Interviewer: The target is a PIG-L family deacetylase from Hyphomicrobiales.

Target sequence: MKVSEYLKVTKALPIISREALTEGAPFLILSPHPDDETLGLGGLIAQACQAGQKVHVVVLTDGAGSHPRSVQYPPERLVDLRKAEVRAAGEILGLHPAFVRHLDLPDTQAPLEGPQFDAAVRAVSDLLQETGAKALFVTWDRDPHCDHQAAAAIAKAAGVANPAVRLWAYPIWGWHLDQDDDVPGFPRGHRLDIAGERDLKHRAIAAHASQMSTLIEDDPTGFRFTEETLAPFLGEHEYVYEVSR

Starting minibinder sequence: GPPLSPEEEERQAELEEELLALMKQRKAARAALIEAEEAGGDVSEEELAAKRRRVTALQQQVQAVTDALGYSVVDVPLTYLILKKKIKRRHQ

Predicted complex (target, then binder):
């Protein structure tokens, strides 16, 4: 299916309530980088936290690859900054920092197999069991970023070990795929109405200051949110796909 | 920084074309892996592992060329689209 058709169908997916999406239970978000949880699911997080529902976030990688040439923010300082940004964004959304866990895999190097993959699967599986989570959210496996695809593989493996947990996929850079390219399958899933949480989500996105154009100025090739890159995340809905096991 | 020499510009153009070709191969390999995973039990674990290794190998090659070019993030679609446009203009 053409990307343009796939995304058009995605935008028309049936509306779901938070309660139906999560069974009203605790749920877990696997976020490949510090910010993906805010971009893809900031509205869901805000709704759940306002309702007193437990939300757990696992950040897979350290995000240190976003500004590799910054002298002001060498890798260790950038990692610390991005952890603080996840906390600040989470607090805006109502998520207590104790509900965020970092696995600290190196940015761009999240694996599809091997000892680090197995350890990440165990960490996610253990947290699903400890929290009683009935839903696991992960980035879309057709997303162009390697770490987003590795996160999807980790979530699928954790789902095999936890068959009562429902898996959902959220798009991040998939919104910006070349519209004339092909994407496997057909979009099946839902959209969540987040109109009431848009202002909180917008503020939480801005709390990822290292990813905005104004904080890290000494790496002109470093990653930056632009108006165009952010546009899919600023609307009144969030989107999730059903995940095949 | 200083303008590139003609030789440095030619080397950069070669790396950019190599990067785009590798990204296309990686996209096809990722699609093949997804389709094999979704085919259920019709695909052996050995075939799935071989497809995962191919994706991993292509990712390593993409990263190496990205580093050689001094690029930070090539997997953000806007960077990819900018690269495609640059190569297209070079061939016009």
């Amino acid at each position: 299916m053409k990307v343009s058709e796939y995304l058009k169908v995605t935008k028309a997916l049936p509306i779901i309530s938070r309660e139906a999406l999560t069974e009203g239970a605790p749920f877990l978000i696997l976020s490949p980088h510090p910010d993906d949880e805010t971009l893809g699911l900031g509205g869901l997080i805000a709704q759940a936290c306002q309702a007193g529902q437990k939300v757990h976030v696992v950040v897979l990688t350290d995000g240190a690859g976003s500004h590799p040439r910054s002298v002001q923010y060498p890798p260790e300082r950038l990692v610390d900054l991005r952890k603080a940004e996840v906390r600040a964004a989470g607090e805006i959304l109502g998520l207590h920092p104790a509900f965020v866990r970092h696995l600290d895999l190196p940015d761009t190097q999240a694996p599809l197999e091997g000892p680090q993959f197995d350890a990440a699967v165990r960490a996610v599986s253990d947290l699903l069991q400890e929290t009683g989570a009935k839903a696991l959210f992960v980035t879309w496996d057709r997303d162009p970023h390697c770490d987003h695809q590795a996160a999807a593989a980790i979530a699928k493996a954790a789902g095999v070990a936890n068959p009562a947990v429902r898996l959902w996929a959220y798009p991040i850079w998939g919104w910006h795929l070349d519209q004339d390219d092909d994407v496997p399958g057909f979009p099946r899933g839902h959209r969540l109405d987040i109109a009431g949480e848009r202002d909180l989500k917008h503020r939480a996105i801005a709390a990822h200051a290292s990813q905005m154009s104004t904080l890290i100025e000494d790496d002109p090739t470093g990653f930056r949110f632009t108006e165009e890159t952010l546009a899919p995340f600023l609307g009144e809905h969030e989107y999730v796909y059903e995940v095949s096991r | 920084g200083p303008p590139l020499s003609p030789e440095e510009e030619e080397r950069q153009a070669e790396l950019e074309e190599e990067l785009l070709a590798l990204m296309k191969q990686r996209k096809a390999a990722r699609a093949a892996l997804i389709e094999a995973e979704e085919a259920g039990g019709d695909v052996s674990e050995e075939e799935l592992a071989a497809k995962r290794r191919r994706v991993t190998a292509l990712q390593q090659q993409v990263q190496a060329v990205t580093d050689a070019l001094g690029y930070s993030v090539v997997d953000v679609p806007l960077t990819y689209l900018i690269l495609k446009k640059k190569i297209k203009r070079r061939h016009q």

All the structures and binding outcomes we discuss are computed predictions rather than measurements. What happens with R30E and T56K in the binder?

Designer: That design scores far below the starting sequence, which remains our baseline. In the binder's first helix, R30 hydrogen-bonds to target Q149 and the backbone of target P144, while T56 in the second helix only grazes target L112. The variant cannot be placed reliably, so its contacts are unknown. Losing the arginine's bonds is a plausible cause, but the two substitutions are not separated.

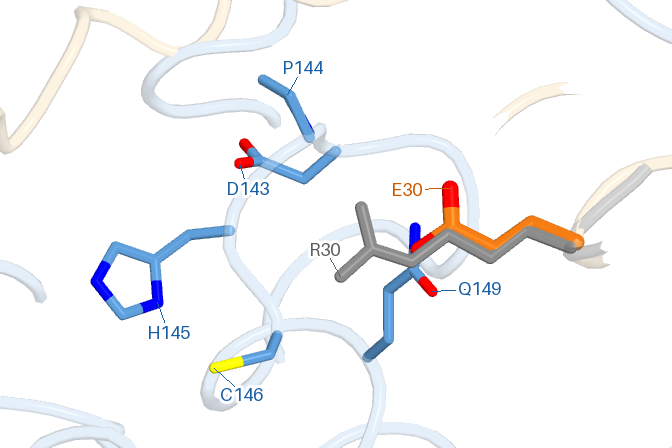
R30E laid onto the earlier pose near target P144 and Q149, with the old side chain gray, the new one orange and target residues blue. Dashes in these pictures mark polar contacts in a single prediction; some don't hold up in repeat predictions, and the text doesn't count them.

Interviewer: What about D75E with Y80A?

Designer: The pair is predicted to destabilize the complex greatly, and is dropped. D75, in the loop before the binder's third helix, rests against target P144 and H145. Y80, in that helix, brushes target D178. Again there is no dependable pose. The longer glutamate may fit poorly, or the tyrosine ring may matter more than its light contact suggests.

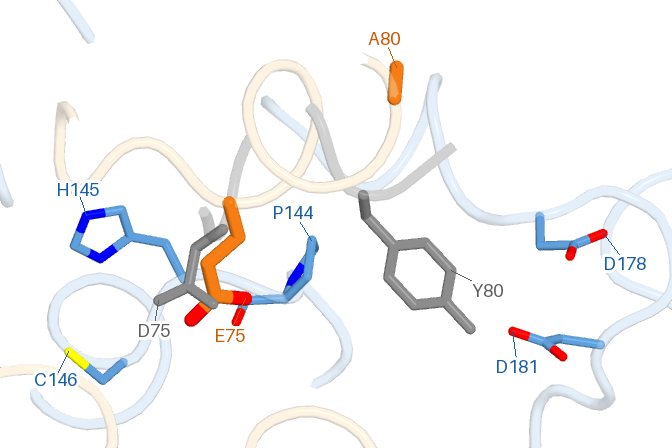
D75E and Y80A, with target P144, H145 and D178.

Interviewer: And D75T together with L81H?

Designer: This scores below the baseline, so neither is kept. Threonine lies against target F223 instead of P144 and H145. In the third helix, histidine keeps little of leucine's contact with target D178. Those losses may outweigh a new hydrogen bond from binder S72 to the backbone of target S66.

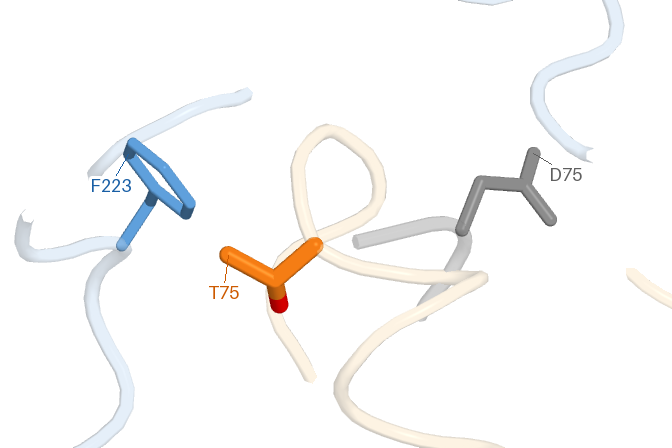
D75T near target F223, with the old binder laid onto the new pose.

Interviewer: How do S72V and Y80K fare?

Designer: They score far below the baseline. The binder's loop residue S72 hydrogen-bonds to target T221, backbone included. Valine stays against target P68 and G222 and adds S66, but has no hydroxyl for those bonds. Binder K80, like the tyrosine, only skims target D178. The lost bonds are a likely cost, though both designs that replace Y80 fare badly.

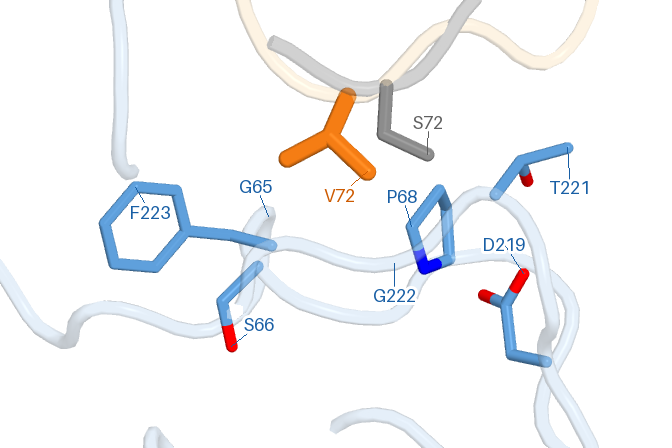
S72V among target S66, P68, T221 and G222.

Interviewer: What do Q63N and V73K do?

Designer: They are predicted to stabilize the complex, and this design becomes the baseline. In the second helix, the shorter asparagine turns a faint contact with target T108 into a hydrogen bond. In the loop, V73 hardly reaches target G65 and F223, whereas K73 lies against target G65 and T108, and its backbone hydrogen-bonds to the G65 backbone and to target H145. Either substitution could help anchor the binder here.

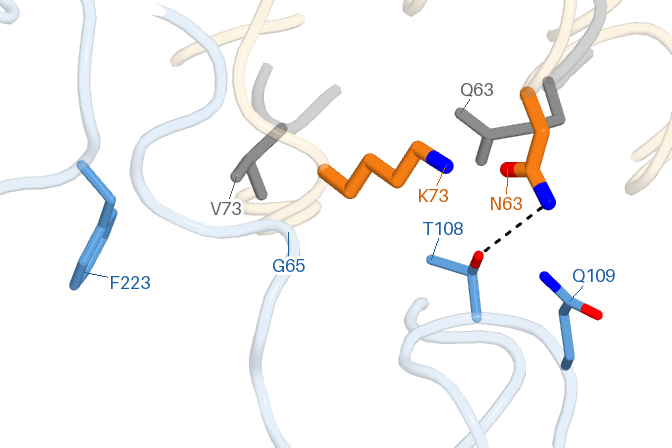
V73K and Q63N, with target G65, T108 and F223.

Interviewer: From there, what about E38D and L78Y?

Designer: The design scores about level with the baseline, which stays. In the first helix, aspartate preserves glutamate's salt bridge to target R142. In the third, leucine's contacts with target H176 and E228 give way to tyrosine's with target T229, apparently an even trade.

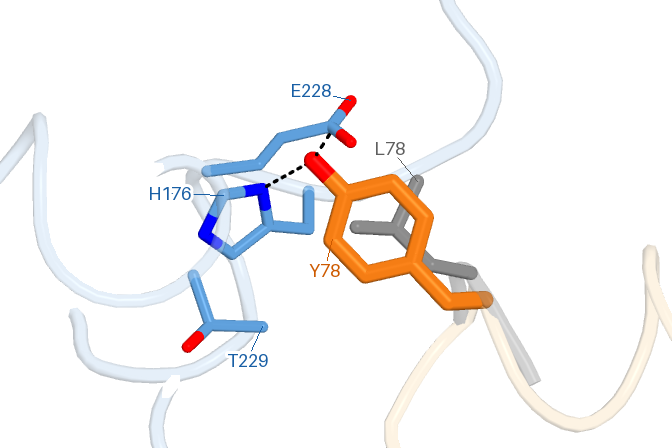
L78Y beside target H176, E228 and T229.

Interviewer: How does I34L with V74S compare?

Designer: It scores above the baseline, and both substitutions carry forward. In the first helix, leucine touches target D141 as well as R142, which isoleucine already contacts. In the loop, serine keeps valine's contacts with target S66 and F223. Binder S72 and D75 gain contact with F223, although V76 and P77 lose some packing. A small polar residue may let the loop settle better, but the leucine could also be responsible.

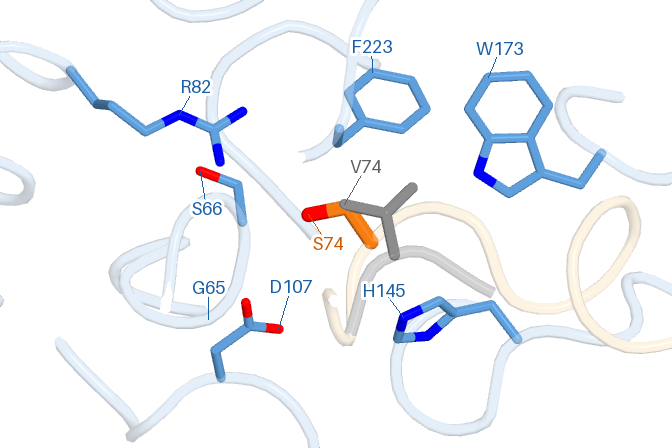
V74S with target S66, R82, W173 and F223.

Interviewer: What happens with L48A and K73V?

Designer: Together they are predicted to destabilize the complex, so the baseline holds. The contacts explain little: valine keeps lysine's backbone bonds to target G65 and H145, and even adds contact with target D107. Binder position 48, in the second helix, has no consistent target contact either way. The cost could come from losing lysine's charge near D107, or leucine's support within the binder.

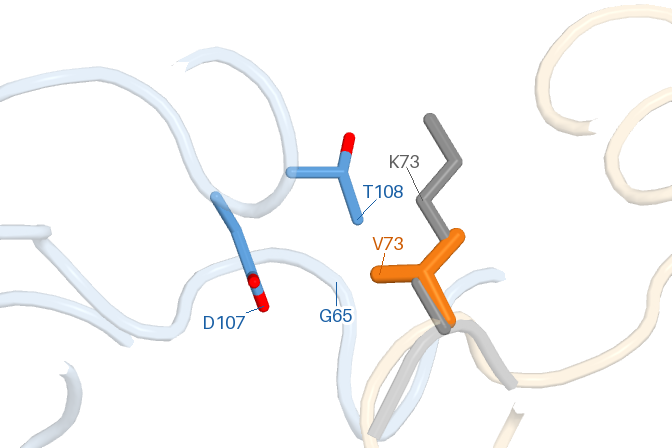
K73V beside target G65, D107 and T108.

Interviewer: And K73Q with D75G?

Designer: Predicted stability is essentially unchanged, and neither is adopted. Glutamine retains the backbone bond to target G65 and the packing against G65 and T108, but loses the bond to target H145. Glycine keeps only a trace of aspartate's contact with target F223. A long neutral side chain seems acceptable at binder position 73, unless the two substitutions offset each other.

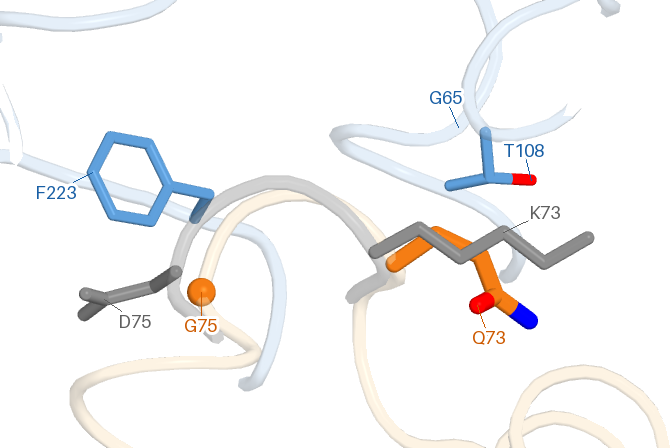
K73Q and D75G, with target G65, T108 and F223.

Interviewer: What about R52I and L69W, both in the second helix?

Designer: That design scores far below the baseline and is set aside. Binder R52 lies against target L112 and E113, forming a salt bridge with the latter, and the backbone of binder L69 hydrogen-bonds to target R69. Neither replacement holds a lasting contact, and the binder sits differently. Isoleucine cannot form the salt bridge, and tryptophan's bulk may also disturb the fit.

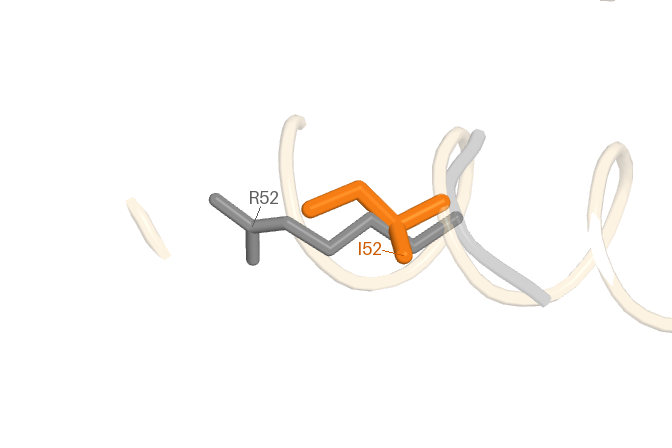
R52I with the old binder laid onto the new pose and no target residue near enough to draw.

Interviewer: How do E38D and L78R do together?

Designer: They score roughly even with the baseline, so it stays. This time aspartate loses the salt bridge and only brushes target R142. Arginine exchanges leucine's packing against target T229 for glancing contacts with target R224, T226 and T229. Neither original contact appears decisive.

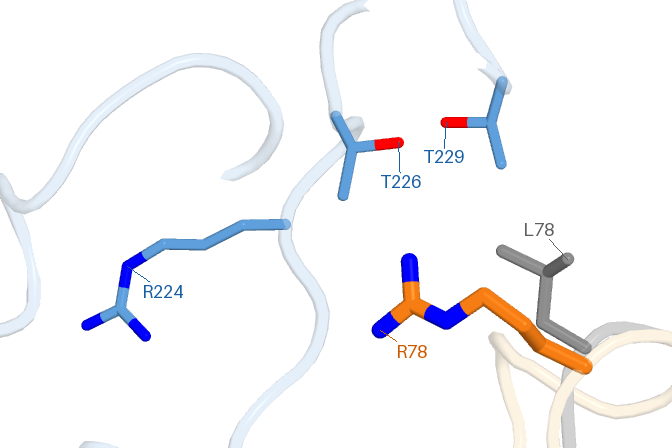
L78R near target R224, T226 and T229.

Interviewer: What comes of S74Q with P77V?

Designer: There is no appreciable change in predicted stability, and neither is kept. Glutamine preserves serine's contacts and reaches target D35 and R82 with hydrogen bonds. In the third helix, valine keeps proline's contacts with target P144 and W173 and adds H176. The new bonds may only repay the cost of taking polar groups out of water.

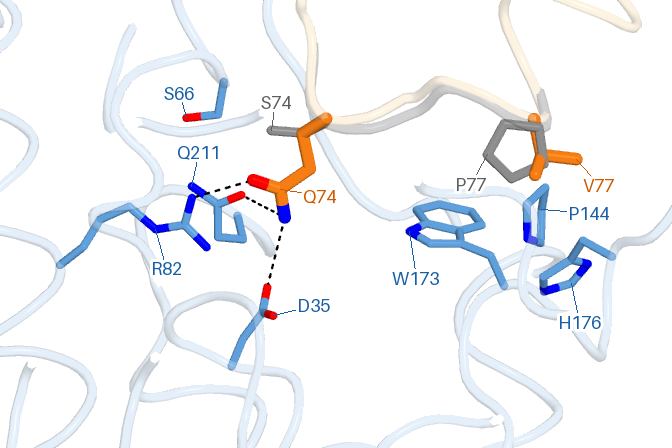
S74Q and P77V, with target D35, R82, P144, W173 and H176.

Interviewer: And E38D paired with K73E?

Designer: This pair scores below the baseline and is dropped. Aspartate keeps the salt bridge to target R142. Binder E73, however, loses lysine's backbone bonds and its packing against target G65 and T108, leaving a faint touch on target H145. Since E38D also appears in two neutral designs, K73E is the likelier cause, perhaps because target D107 repels it.

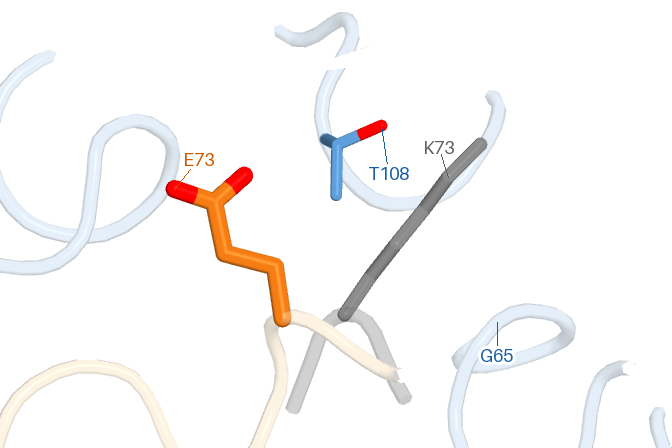
K73E beside target G65 and T108.

Interviewer: What about L69Y and S74K?

Designer: The design scores on a par with the baseline, which stands. Tyrosine preserves the backbone bond to target R69. Lysine keeps serine's contacts and adds a salt bridge to target D35, packing against target F225, and hydrogen bonds with target Q211 and W173. It also approaches the positive target R82, while binder S72 loses some packing, which may cancel the gains.

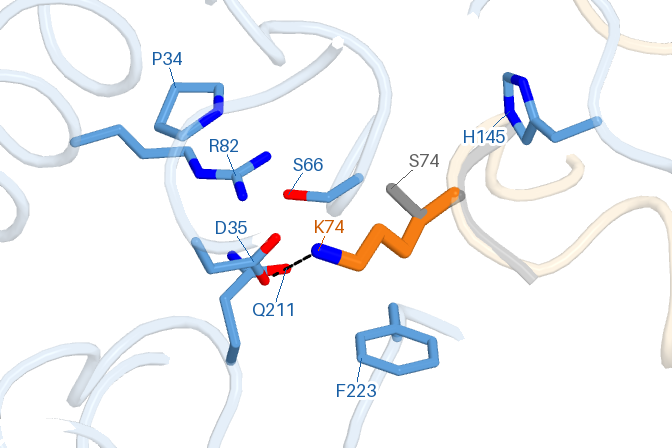
S74K among target D35, S66, R82, Q211 and F223.

Interviewer: How do R30K and R53Y compare?

Designer: They leave predicted stability about where it is, and are not carried forward. Lysine still rests against target Q149 but lacks arginine's hydrogen bonds to it and to the backbone of target D141. Binder position 53, in the second helix, only grazes target E113 either way. So arginine's bonds look dispensable here, and the earlier R30E result may owe more to negative charge or to T56K.

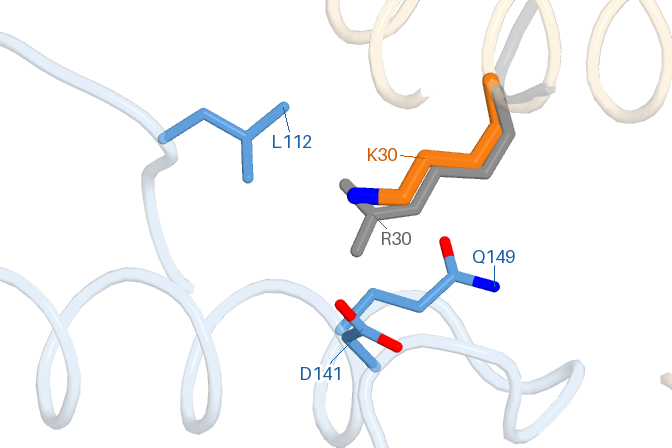
R30K with target L112, D141 and Q149.

Interviewer: What happens with R30Y and D75A?

Designer: They are predicted to stabilize the complex, giving a new baseline. Tyrosine gives up the hydrogen bond to target Q149, keeps the one to the backbone of target D141, and lies against both residues. Alanine maintains aspartate's contact with target F223. The ring may fit that surface better, and alanine may suit a phenylalanine neighbor better than a charged group does, but neither effect is isolated.

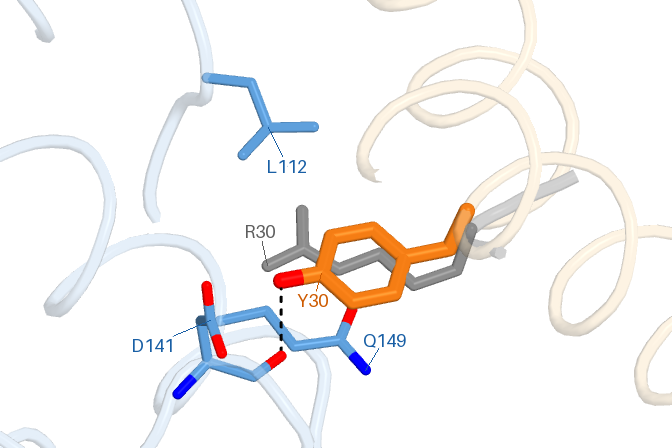
R30Y with target L112, D141 and Q149.

Interviewer: And R26H with L81K?

Designer: That scores much the same as the baseline, which is retained. In the first helix, R26 contacts target C146 and hydrogen-bonds to target Q149, while histidine scarcely reaches either. Lysine trades leucine's contact with target D178 for a hydrogen bond to the backbone of target H176. Binder K27 loses its salt bridge to D178, but new loop contacts with target W173 and F223 may compensate.

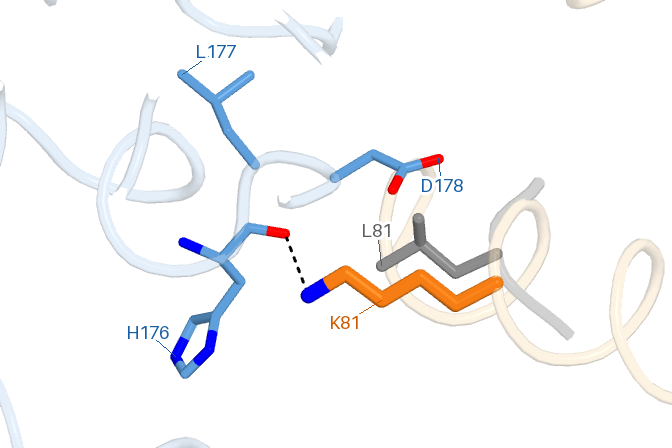
L81K near target H176, L177 and D178.

Interviewer: Which design ranks highest overall?

Designer: The one carrying R30Y, I34L, Q63N, V73K, V74S and D75A. It scores far above the start, and its interface is predicted with confidence.

Its sequence is: GPPLSPEEEERQAELEEELLALMKQRKAAYAALLEAEEAGGDVSEEELAAKRRRVTALQQQVNAVTDALGYSKSAVPLTYLILKKKIKRRHQ

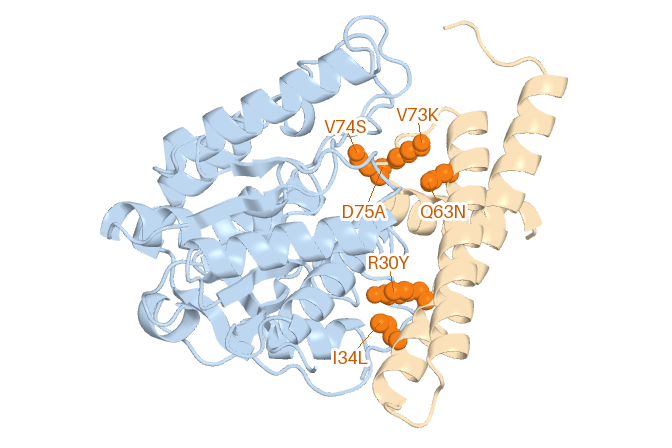
The whole final complex, with the target pale blue, the binder pale orange and side chains that differ from the start as orange spheres.

Interviewer: What does this target want from a binder?

Designer: The substitutions come in pairs, so preferences at single positions are inferences. The predictions favor a closely fitted binder loop at positions 72 to 75, against target G65, S66, T108, H145 and F223. That means a hydrogen-bonding serine at 72, lysine or perhaps glutamine at 73, and small residues such as serine at 74 and alanine at 75. Longer polar side chains at 74 add bonds without evident gain.

On the binder's helices, they favor tyrosine at 30 and leucine at 34 against target D141, R142 and Q149, arginine at 52 beside target L112 and E113, and asparagine at 63 bonding to target T108. In the third helix, P77 meets target W173, while Y80, L81 and K84 meet target D178. Binder positions 38 and 78 appear tolerant of the replacements tried.

The predictions argue against glutamate at binder positions 30, 73 or 75, and against giving up the S72 hydroxyl, the R52 charge or the Y80 ring.